# Design review: a minibinder against a KaiC-like protein

The target was a KaiC-like domain-containing protein from Methanomicrobiales, possibly a single domain of it. The site examined was a mostly helical surface bearing aromatic, aliphatic, polar and charged side chains.

Target sequence: MNHGQLKTSGIPSLDLVIGGGYQAGSRIIVYGSPLSGIDSLASRFADANGGIHLILDEEAQDGMVPAAGLSIEDLAFDIRGDSAIIDSLSTVILNRGIDQAVWLLTIATQVFRSQGGCLLCTMYEGLHPLYEEIRIFRQADVVFHLRSEIHRSQIERSLQIAKYRGMRIPERMIPFIITGDGIELSTTSRVV

Starting minibinder, 63 residues: LDLENLTPENREIYDDVEEIMRENPGDDEEAKKQFKELRAKYGDDEETYTIMMIIFLELLEAQ

In silico complex, binder last:
Amino acid sequence: MNHGQLKTSGIPSLDLVIGGGYQAGSRIIVYGSPLSGIDSLASRFADANGGIHLILDEEAQDGMVPAAGLSIEDLAFDIRGDSAIIDSLSTVILNRGIDQAVWLLTIATQVFRSQGGCLLCTMYEGLHPLYEEIRIFRQADVVFHLRSEIHRSQIERSLQIAKYRGMRIPERMIPFIITGDGIELSTTSRVV
Amino acid sequence: LDLENLTPENREIYDDVEEIMRENPGDDEEAKKQFKELRAKYGDDEETYTIMMIIFLELLEAQ
Repeated sequence: MNHGQLKTSGIPSLDLVIGGGYQAGSRIIVYGSPLSGIDSLASRFADANGGIHLILDEEAQDGMVPAAGLSIEDLAFDIRGDSAIIDSLSTVILNRGIDQAVWLLTIATQVFRSQGGCLLCTMYEGLHPLYEEIRIFRQADVVFHLRSEIHRSQIERSLQIAKYRGMRIPERMIPFIITGDGIELSTTSRVV
Repeated sequence: LDLENLTPENREIYDDVEEIMRENPGDDEEAKKQFKELRAKYGDDEETYTIMMIIFLELLEAQ
């Protein structure tokens, strides 16, 4: 049993905020617009942990598994080991429907998660009706909501921990920047 | 699902899936193909298929 090991987010400043990393067997939803940085969070997790990176929304790069044409069964078969990414769960929902996406997150990944595997899924804000989003969020252990806005011709980004099972959730947005080396969370909002 | 306390019906499913894995060592693509074909024996019942999938994934991970 390896449930006591934390899985790094791949972002040291985020790991500090969440107590060192994700609990073993966690389902992490990274939710936001395409400009909010959800792909960057997924990339940091993949780079730090390896594992299976199922890419549905773009052409697969080295180290990714092309998944756009896979059945829900084949997606399930590929989710193995100690970490995996579905990029994006939104495309799974659009292609296969919400019931099959929920089945994937619950039943089809049951063994993976019982062995301590952490599953990170990206999901686009504004693409799905609210009841579908709620069904996904109810299954998640962690939900990050990433936001972006334009202020003085600059993109400003923030992360909200919308759900984190077993942890007291900070009630504020956490500003962050995307650098060439990764993501850096800040305690200073709106630095001029 | 408790793999040590299977009903006779679920035991039959377990044995069929185990045979697929045993006959296809190191050939996951053929094992997946035969698993999909096995579904025809047990019908389209969602509960039965879920049990088949859990067993297959358990055995695949144990390799």

Every structure and binding outcome described here was computed, and none was measured in an experiment. The starting design, which could not be placed reliably on the target, served as the first lead. Each mutant was made from the current lead and compared with it.

## 1. Position 56

Isoleucine in place of binder Phe56 was predicted to destabilize the complex. This helix 3 replacement left the binding mode unresolved, so no contacts explained the decline.

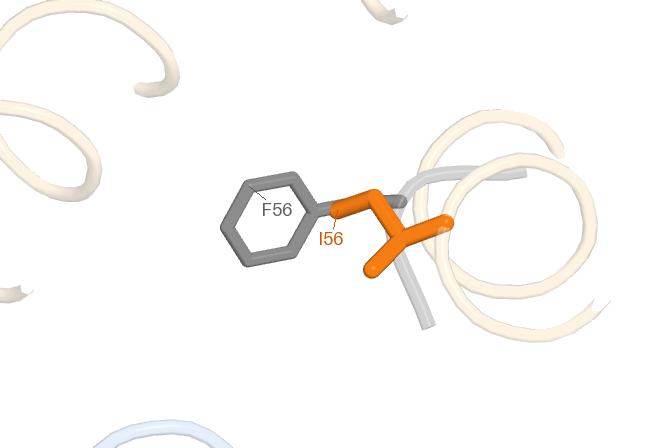
Isoleucine (orange) in place of Phe56 (gray), with the old binder laid onto the new pose; target residues, blue in close-ups, are too distant to be drawn here. Each close-up shows one of several predicted models, with close polar atoms joined by dashes; only those that persist from model to model count as bonds in the text.

## 2. Position 54

With methionine in place of Ile54, predicted affinity fell. Helix 3 traded a branched side chain for a flexible one, but neither version docked reliably enough to show why that mattered.

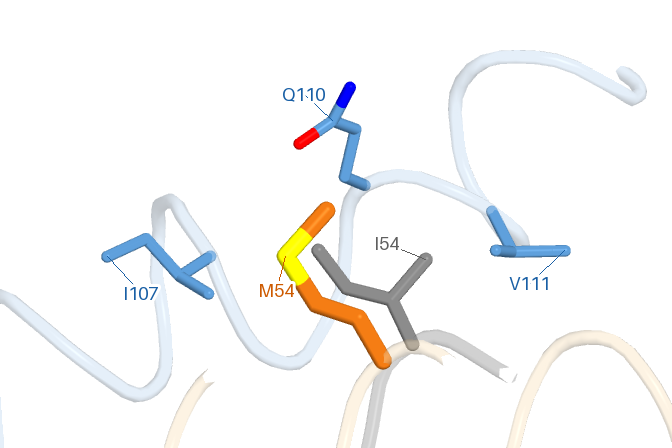
Methionine in place of Ile54, with target Ile107, Gln110 and Val111.

## 3. Position 61

Lysine in place of Glu61 was expected to hurt. It reversed a charge near the end of helix 3, and the binder's placement remained uncertain.

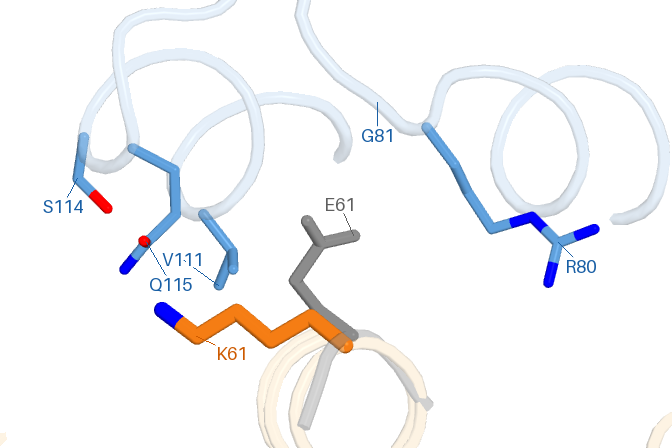
Lysine in place of Glu61, near target Arg80, Val111 and Gln115.

## 4. Positions 53, 56 and 61

Isoleucine in place of Met53, tyrosine in place of Phe56 and methionine in place of Glu61 were together predicted to be damaging. No dependable interface emerged, and the three helix 3 effects could not be separated.

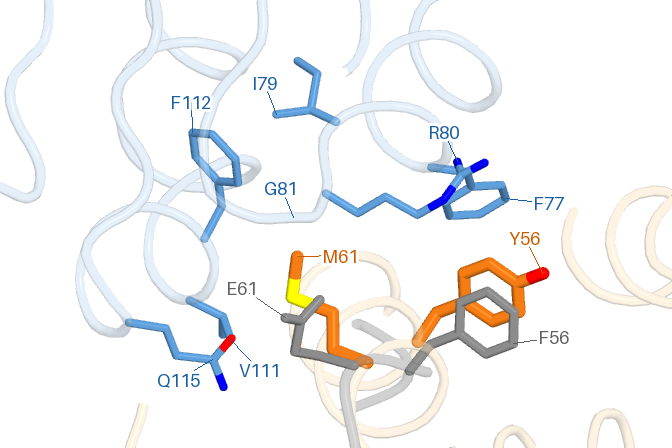
Methionine in place of Glu61 and tyrosine in place of Phe56, near target Phe77, Arg80 and Val111.

## 5. Positions 54, 57 and 61

With tyrosine in place of Ile54, isoleucine in place of Leu57 and tyrosine in place of Glu61, predicted affinity fell. The added aromatic surface on helix 3 did not settle the binder's position.

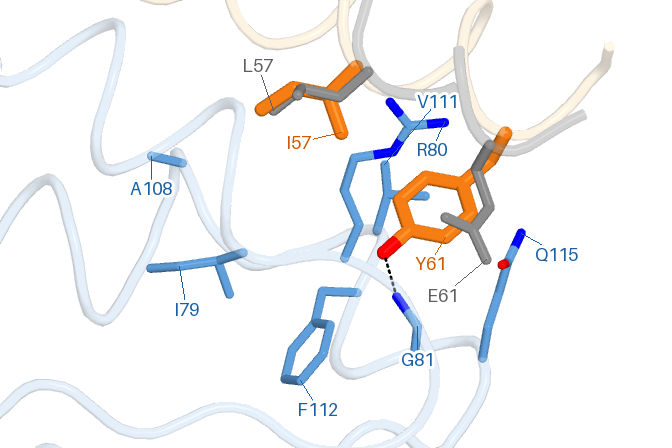
Tyrosine in place of Glu61 and isoleucine in place of Leu57, near target Arg80, Ala108 and Val111.

## 6. Position 56

Tyrosine in place of Phe56, this time alone, was predicted to destabilize the complex. Without a trustworthy pose, the cost of the added hydroxyl went unexplained. The starting design remained the current lead.

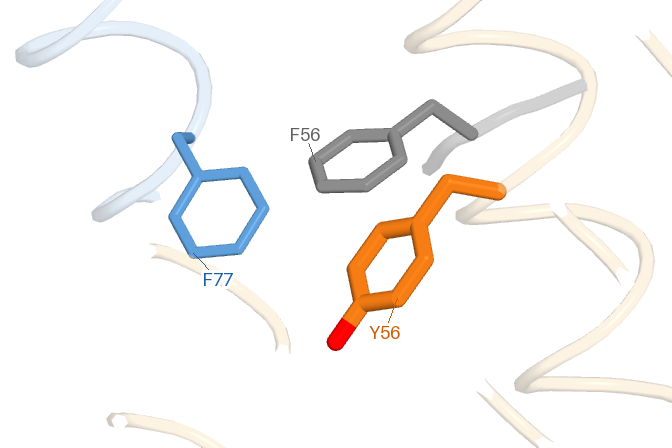
Tyrosine in place of Phe56, with target Phe77.

## 7. Positions 28, 50 and 57

With glutamate in place of Asp28, glycine in place of Thr50 and methionine in place of Leu57, predicted affinity rose sharply. A well-defined complex appeared, and this mutant became the current lead.

Glu28, on binder helix 2, formed a salt bridge with Arg80 in a target loop. On helix 3, Met57 lay against target Phe77, Arg80 and Val111, while Gly50 only grazed target Trp103 and Ile107. Longer side chains at 28 and 57 may have improved reach, and glycine may have made room, but this mutant alone could not apportion the credit.

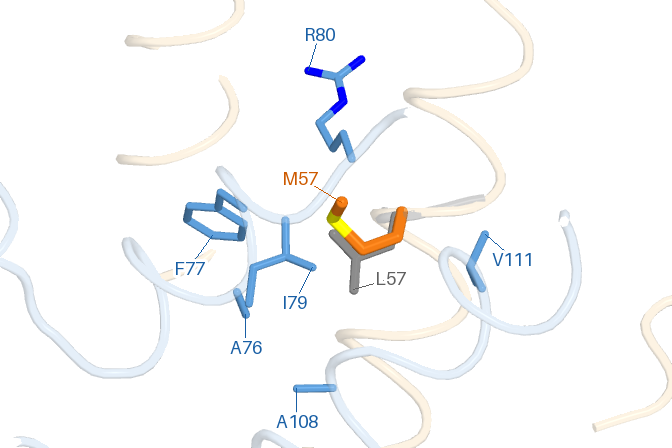
Methionine in place of Leu57, near target Phe77, Arg80 and Val111.

## 8. Positions 36, 61 and 62

Arginine in place of Lys36, histidine in place of Glu61 and serine in place of Ala62 were expected to hurt. Arg36, on helix 2, preserved the salt bridge to target Asp74, and position 62 made no lasting contact in either form. His61 rested against target Arg80, Val111 and Gln115 but lacked glutamate's salt bridge to Arg80. Binder Glu58 also lost contact with target Val111. The missing charge pair was a plausible cause, though not an isolated one.

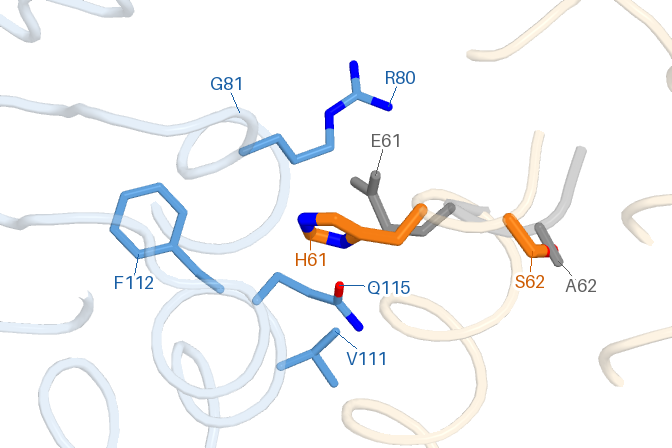
Histidine in place of Glu61 and serine in place of Ala62, near target Arg80, Val111 and Gln115.

## 9. Position 60

Glutamate in place of Leu60 was predicted to be severely damaging. Leucine had leaned on target Arg80 from helix 3, whereas the mutant had no reliable placement. Although an acid might seem suited to arginine, this position probably needed nonpolar contact.

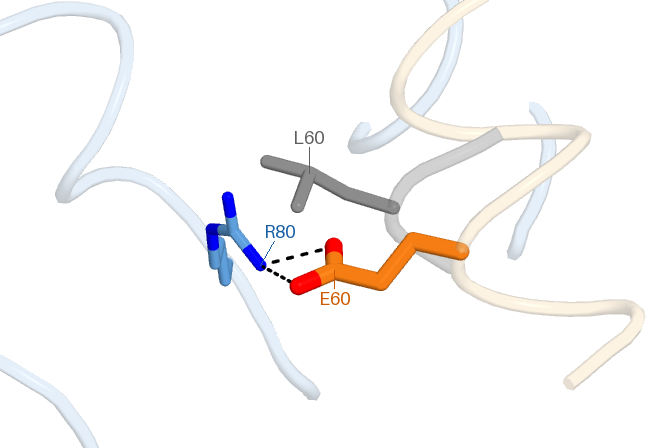
Glutamate in place of Leu60, with target Arg80.

## 10. Position 35

Tyrosine in place of Phe35 was predicted to be tolerated, with essentially no change. Either ring on helix 2 met target Phe77, suggesting room for the hydroxyl. A salt bridge between binder Arg39 and target Glu73 disappeared at no evident net cost. The current lead kept phenylalanine.

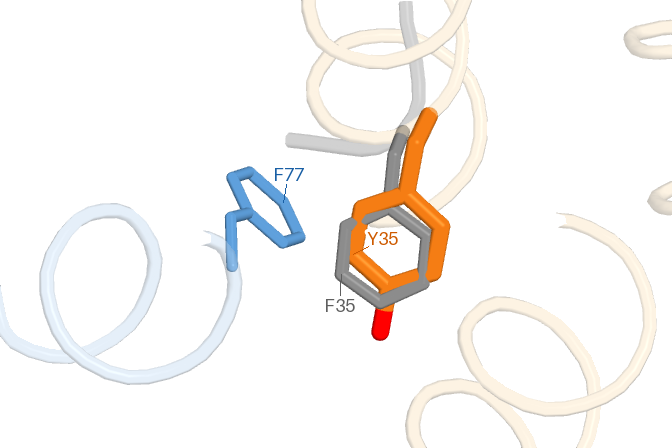
Tyrosine in place of Phe35, with target Phe77.

## 11. Position 32

With isoleucine in place of Lys32, predicted affinity fell. This helix 2 position still touched target Phe77, but binder Met53 lost target Ala76, Glu58 lost target Val111, and Glu61 lost its salt bridge to target Arg80. The branched side chain may have shifted how helix 3 sat on the target.

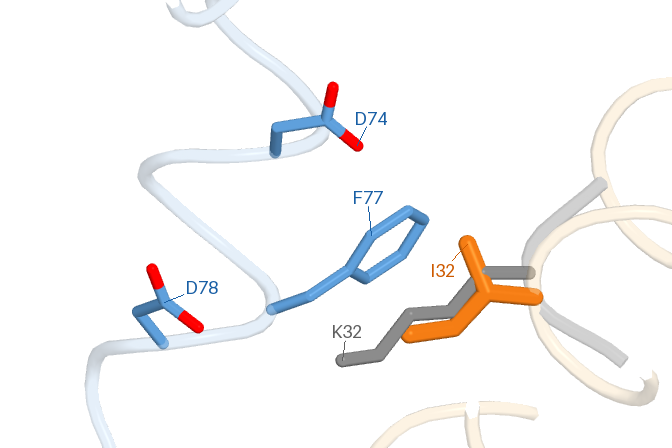
Isoleucine in place of Lys32, with target Asp74, Phe77 and Asp78.

## 12. Position 32

Histidine in place of Lys32 was predicted to destabilize the complex greatly, and the binding mode became uncertain. Lysine's flexible chain had lain against target Phe77, and its charge may have suited the acidic target residues nearby. Neither histidine nor isoleucine offered that combination.

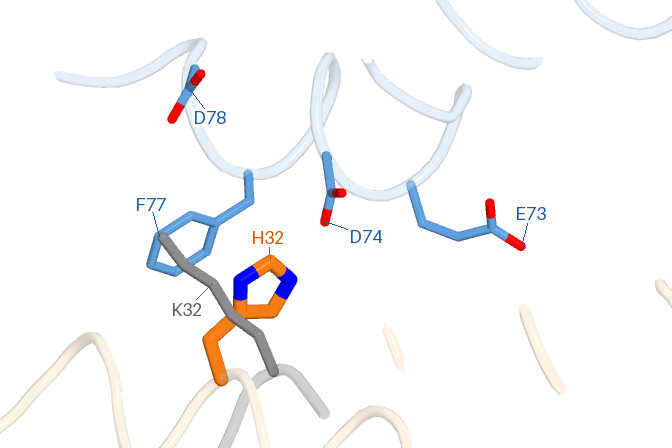
Histidine in place of Lys32, with target Glu73, Asp74, Phe77 and Asp78.

## 13. Position 46

Isoleucine in place of Glu46 was expected to hurt. On helix 3, glutamate had only brushed target Trp103, whereas isoleucine made fuller contact with it. The contacts therefore did not explain the decline.

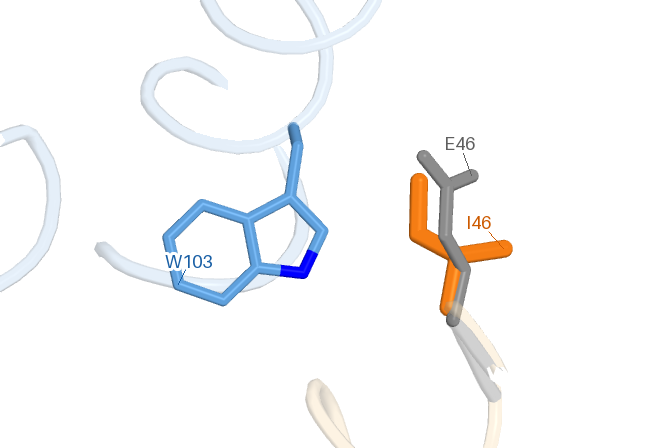
Isoleucine in place of Glu46, with target Trp103.

## 14. Position 56

With histidine in place of Phe56, predicted affinity fell steeply. Phenylalanine had pressed against target Phe77, and the mutant no longer docked convincingly. A smaller, more polar ring was probably a poor partner for that hydrophobic side chain.

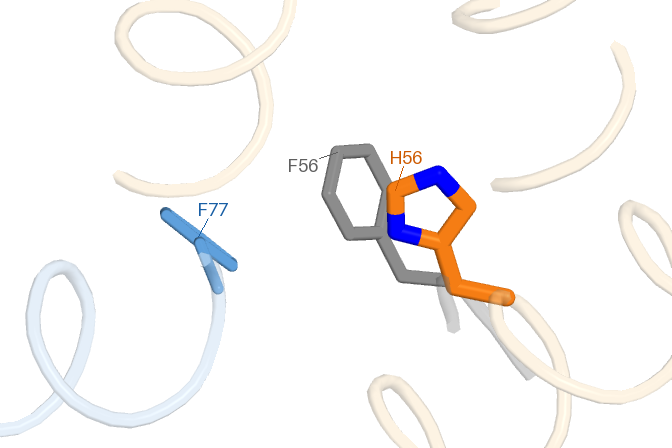
Histidine in place of Phe56, with the mutant laid onto the earlier design's pose beside target Phe77.

## 15. Position 53

Phenylalanine in place of Met53 was predicted to stabilize the complex. From helix 3, the ring kept methionine's contacts with target Ala76, Phe77, Trp103 and Ala108, giving up the one with Glu73. A rigid aromatic group may have filled this nonpolar patch more snugly. The mutant became the current lead.

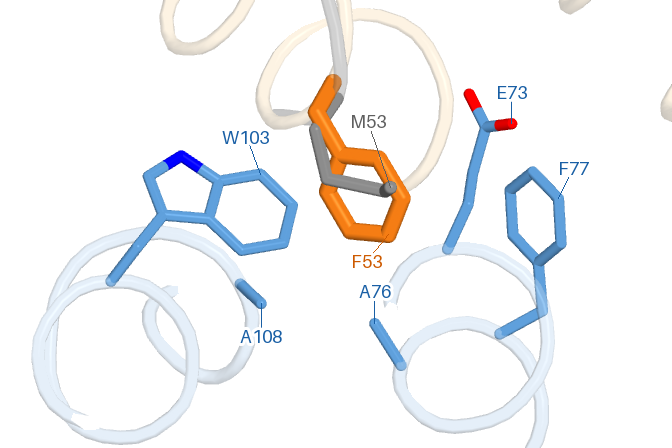
Phenylalanine in place of Met53, with target Glu73, Ala76, Phe77, Trp103 and Ala108.

## 16. Position 50

Aspartate in place of Gly50 left predicted affinity about level. Where glycine had made glancing contact, aspartate hydrogen-bonded to target Trp103 and sat against Ile107. Binder Glu61 also gained packing against target Arg80. The cost of stripping water from a carboxylate may have offset these gains, and the current lead kept glycine.

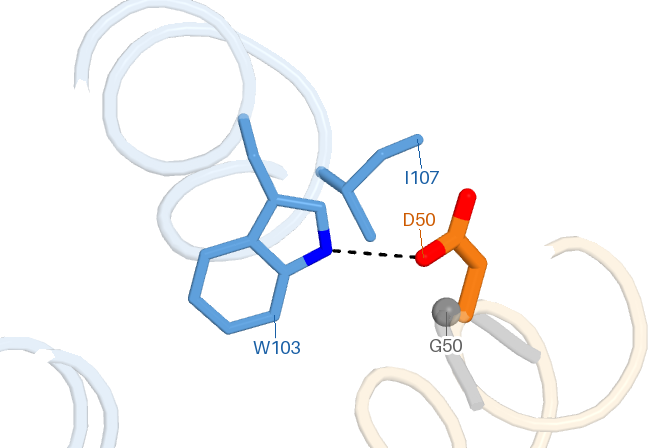
Aspartate in place of Gly50, with target Trp103 and Ile107.

## 17. Position 28

Aspartate in place of Glu28 was predicted to be damaging. Both acids formed a salt bridge with target Arg80, so glutamate's extra methylene perhaps allowed better geometry or better suited the helix. This single reversion indicated that Glu28 contributed in its own right.

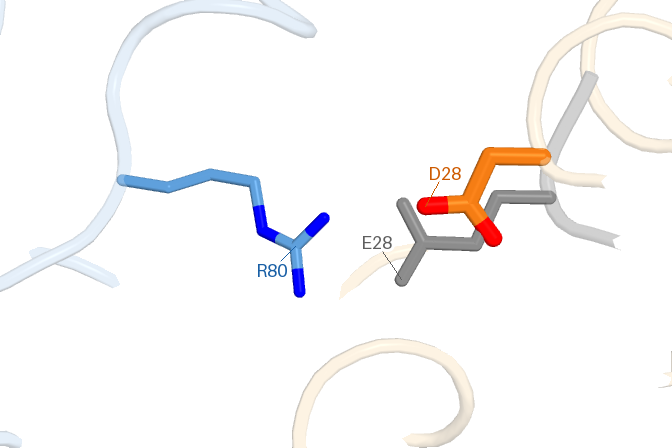
Aspartate in place of Glu28, with target Arg80.

## 18. Positions 28, 44 and 57

Aspartate in place of Glu28, glycine in place of Asp44 and leucine in place of Met57 were expected to hurt badly. The defined pose, which had survived Asp28 alone, was lost. Met57 had spanned target Phe77, Arg80 and Val111, while Asp44, in a binder loop, had no persistent target contact. Losing methionine was thus the likelier added cause, although glycine could have loosened the loop.

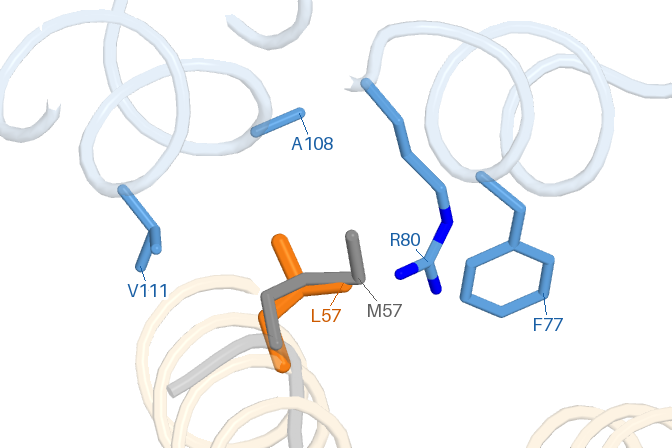
Leucine in place of Met57, with target Phe77, Arg80, Ala108 and Val111.

## The resulting design and what the target favored

Mutant 15 was the best overall, carrying Glu28, Gly50, Phe53 and Met57. Its interface was modelled with confidence, and its predicted affinity was far above that of the start.

Final sequence: LDLENLTPENREIYDDVEEIMRENPGDEEEAKKQFKELRAKYGDDEETYGIMFIIFMELLEAQ

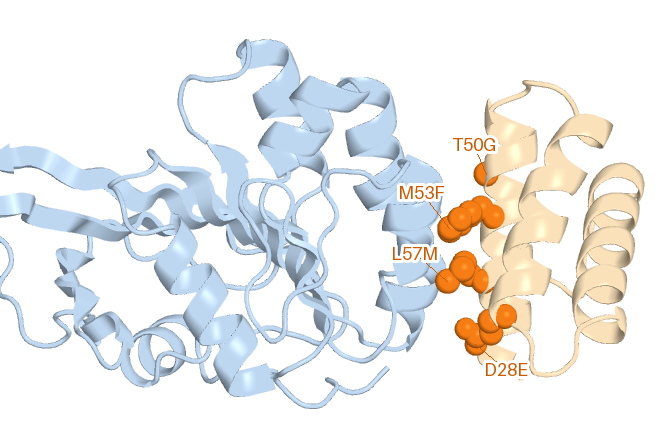
The final complex, with the target pale blue, the binder pale orange and side chains that differ from the start as orange spheres.

The predictions favored nonpolar contact around target Phe77, supplied by binder Phe53, Phe56, probably Met57, either phenylalanine or tyrosine at 35, and the long chain of Lys32. At target Arg80, they favored glutamates at binder positions 28 and 61 alongside nonpolar Leu60. Position 50 accepted glycine or aspartate. Binder Lys36 paired with target Asp74, Tyr49 hydrogen-bonded to target Glu73, and Ile54 and Glu58 lined the target helix bearing Ile107 and Val111, though none was tested alone in the docked complex.

The predictions argued against histidine at 56, isoleucine or histidine at 32, glutamate at 60, the shorter acid at 28 and isoleucine at 46. Overall, they favored a close fit around target Phe77 and Arg80 over simply adding contacts.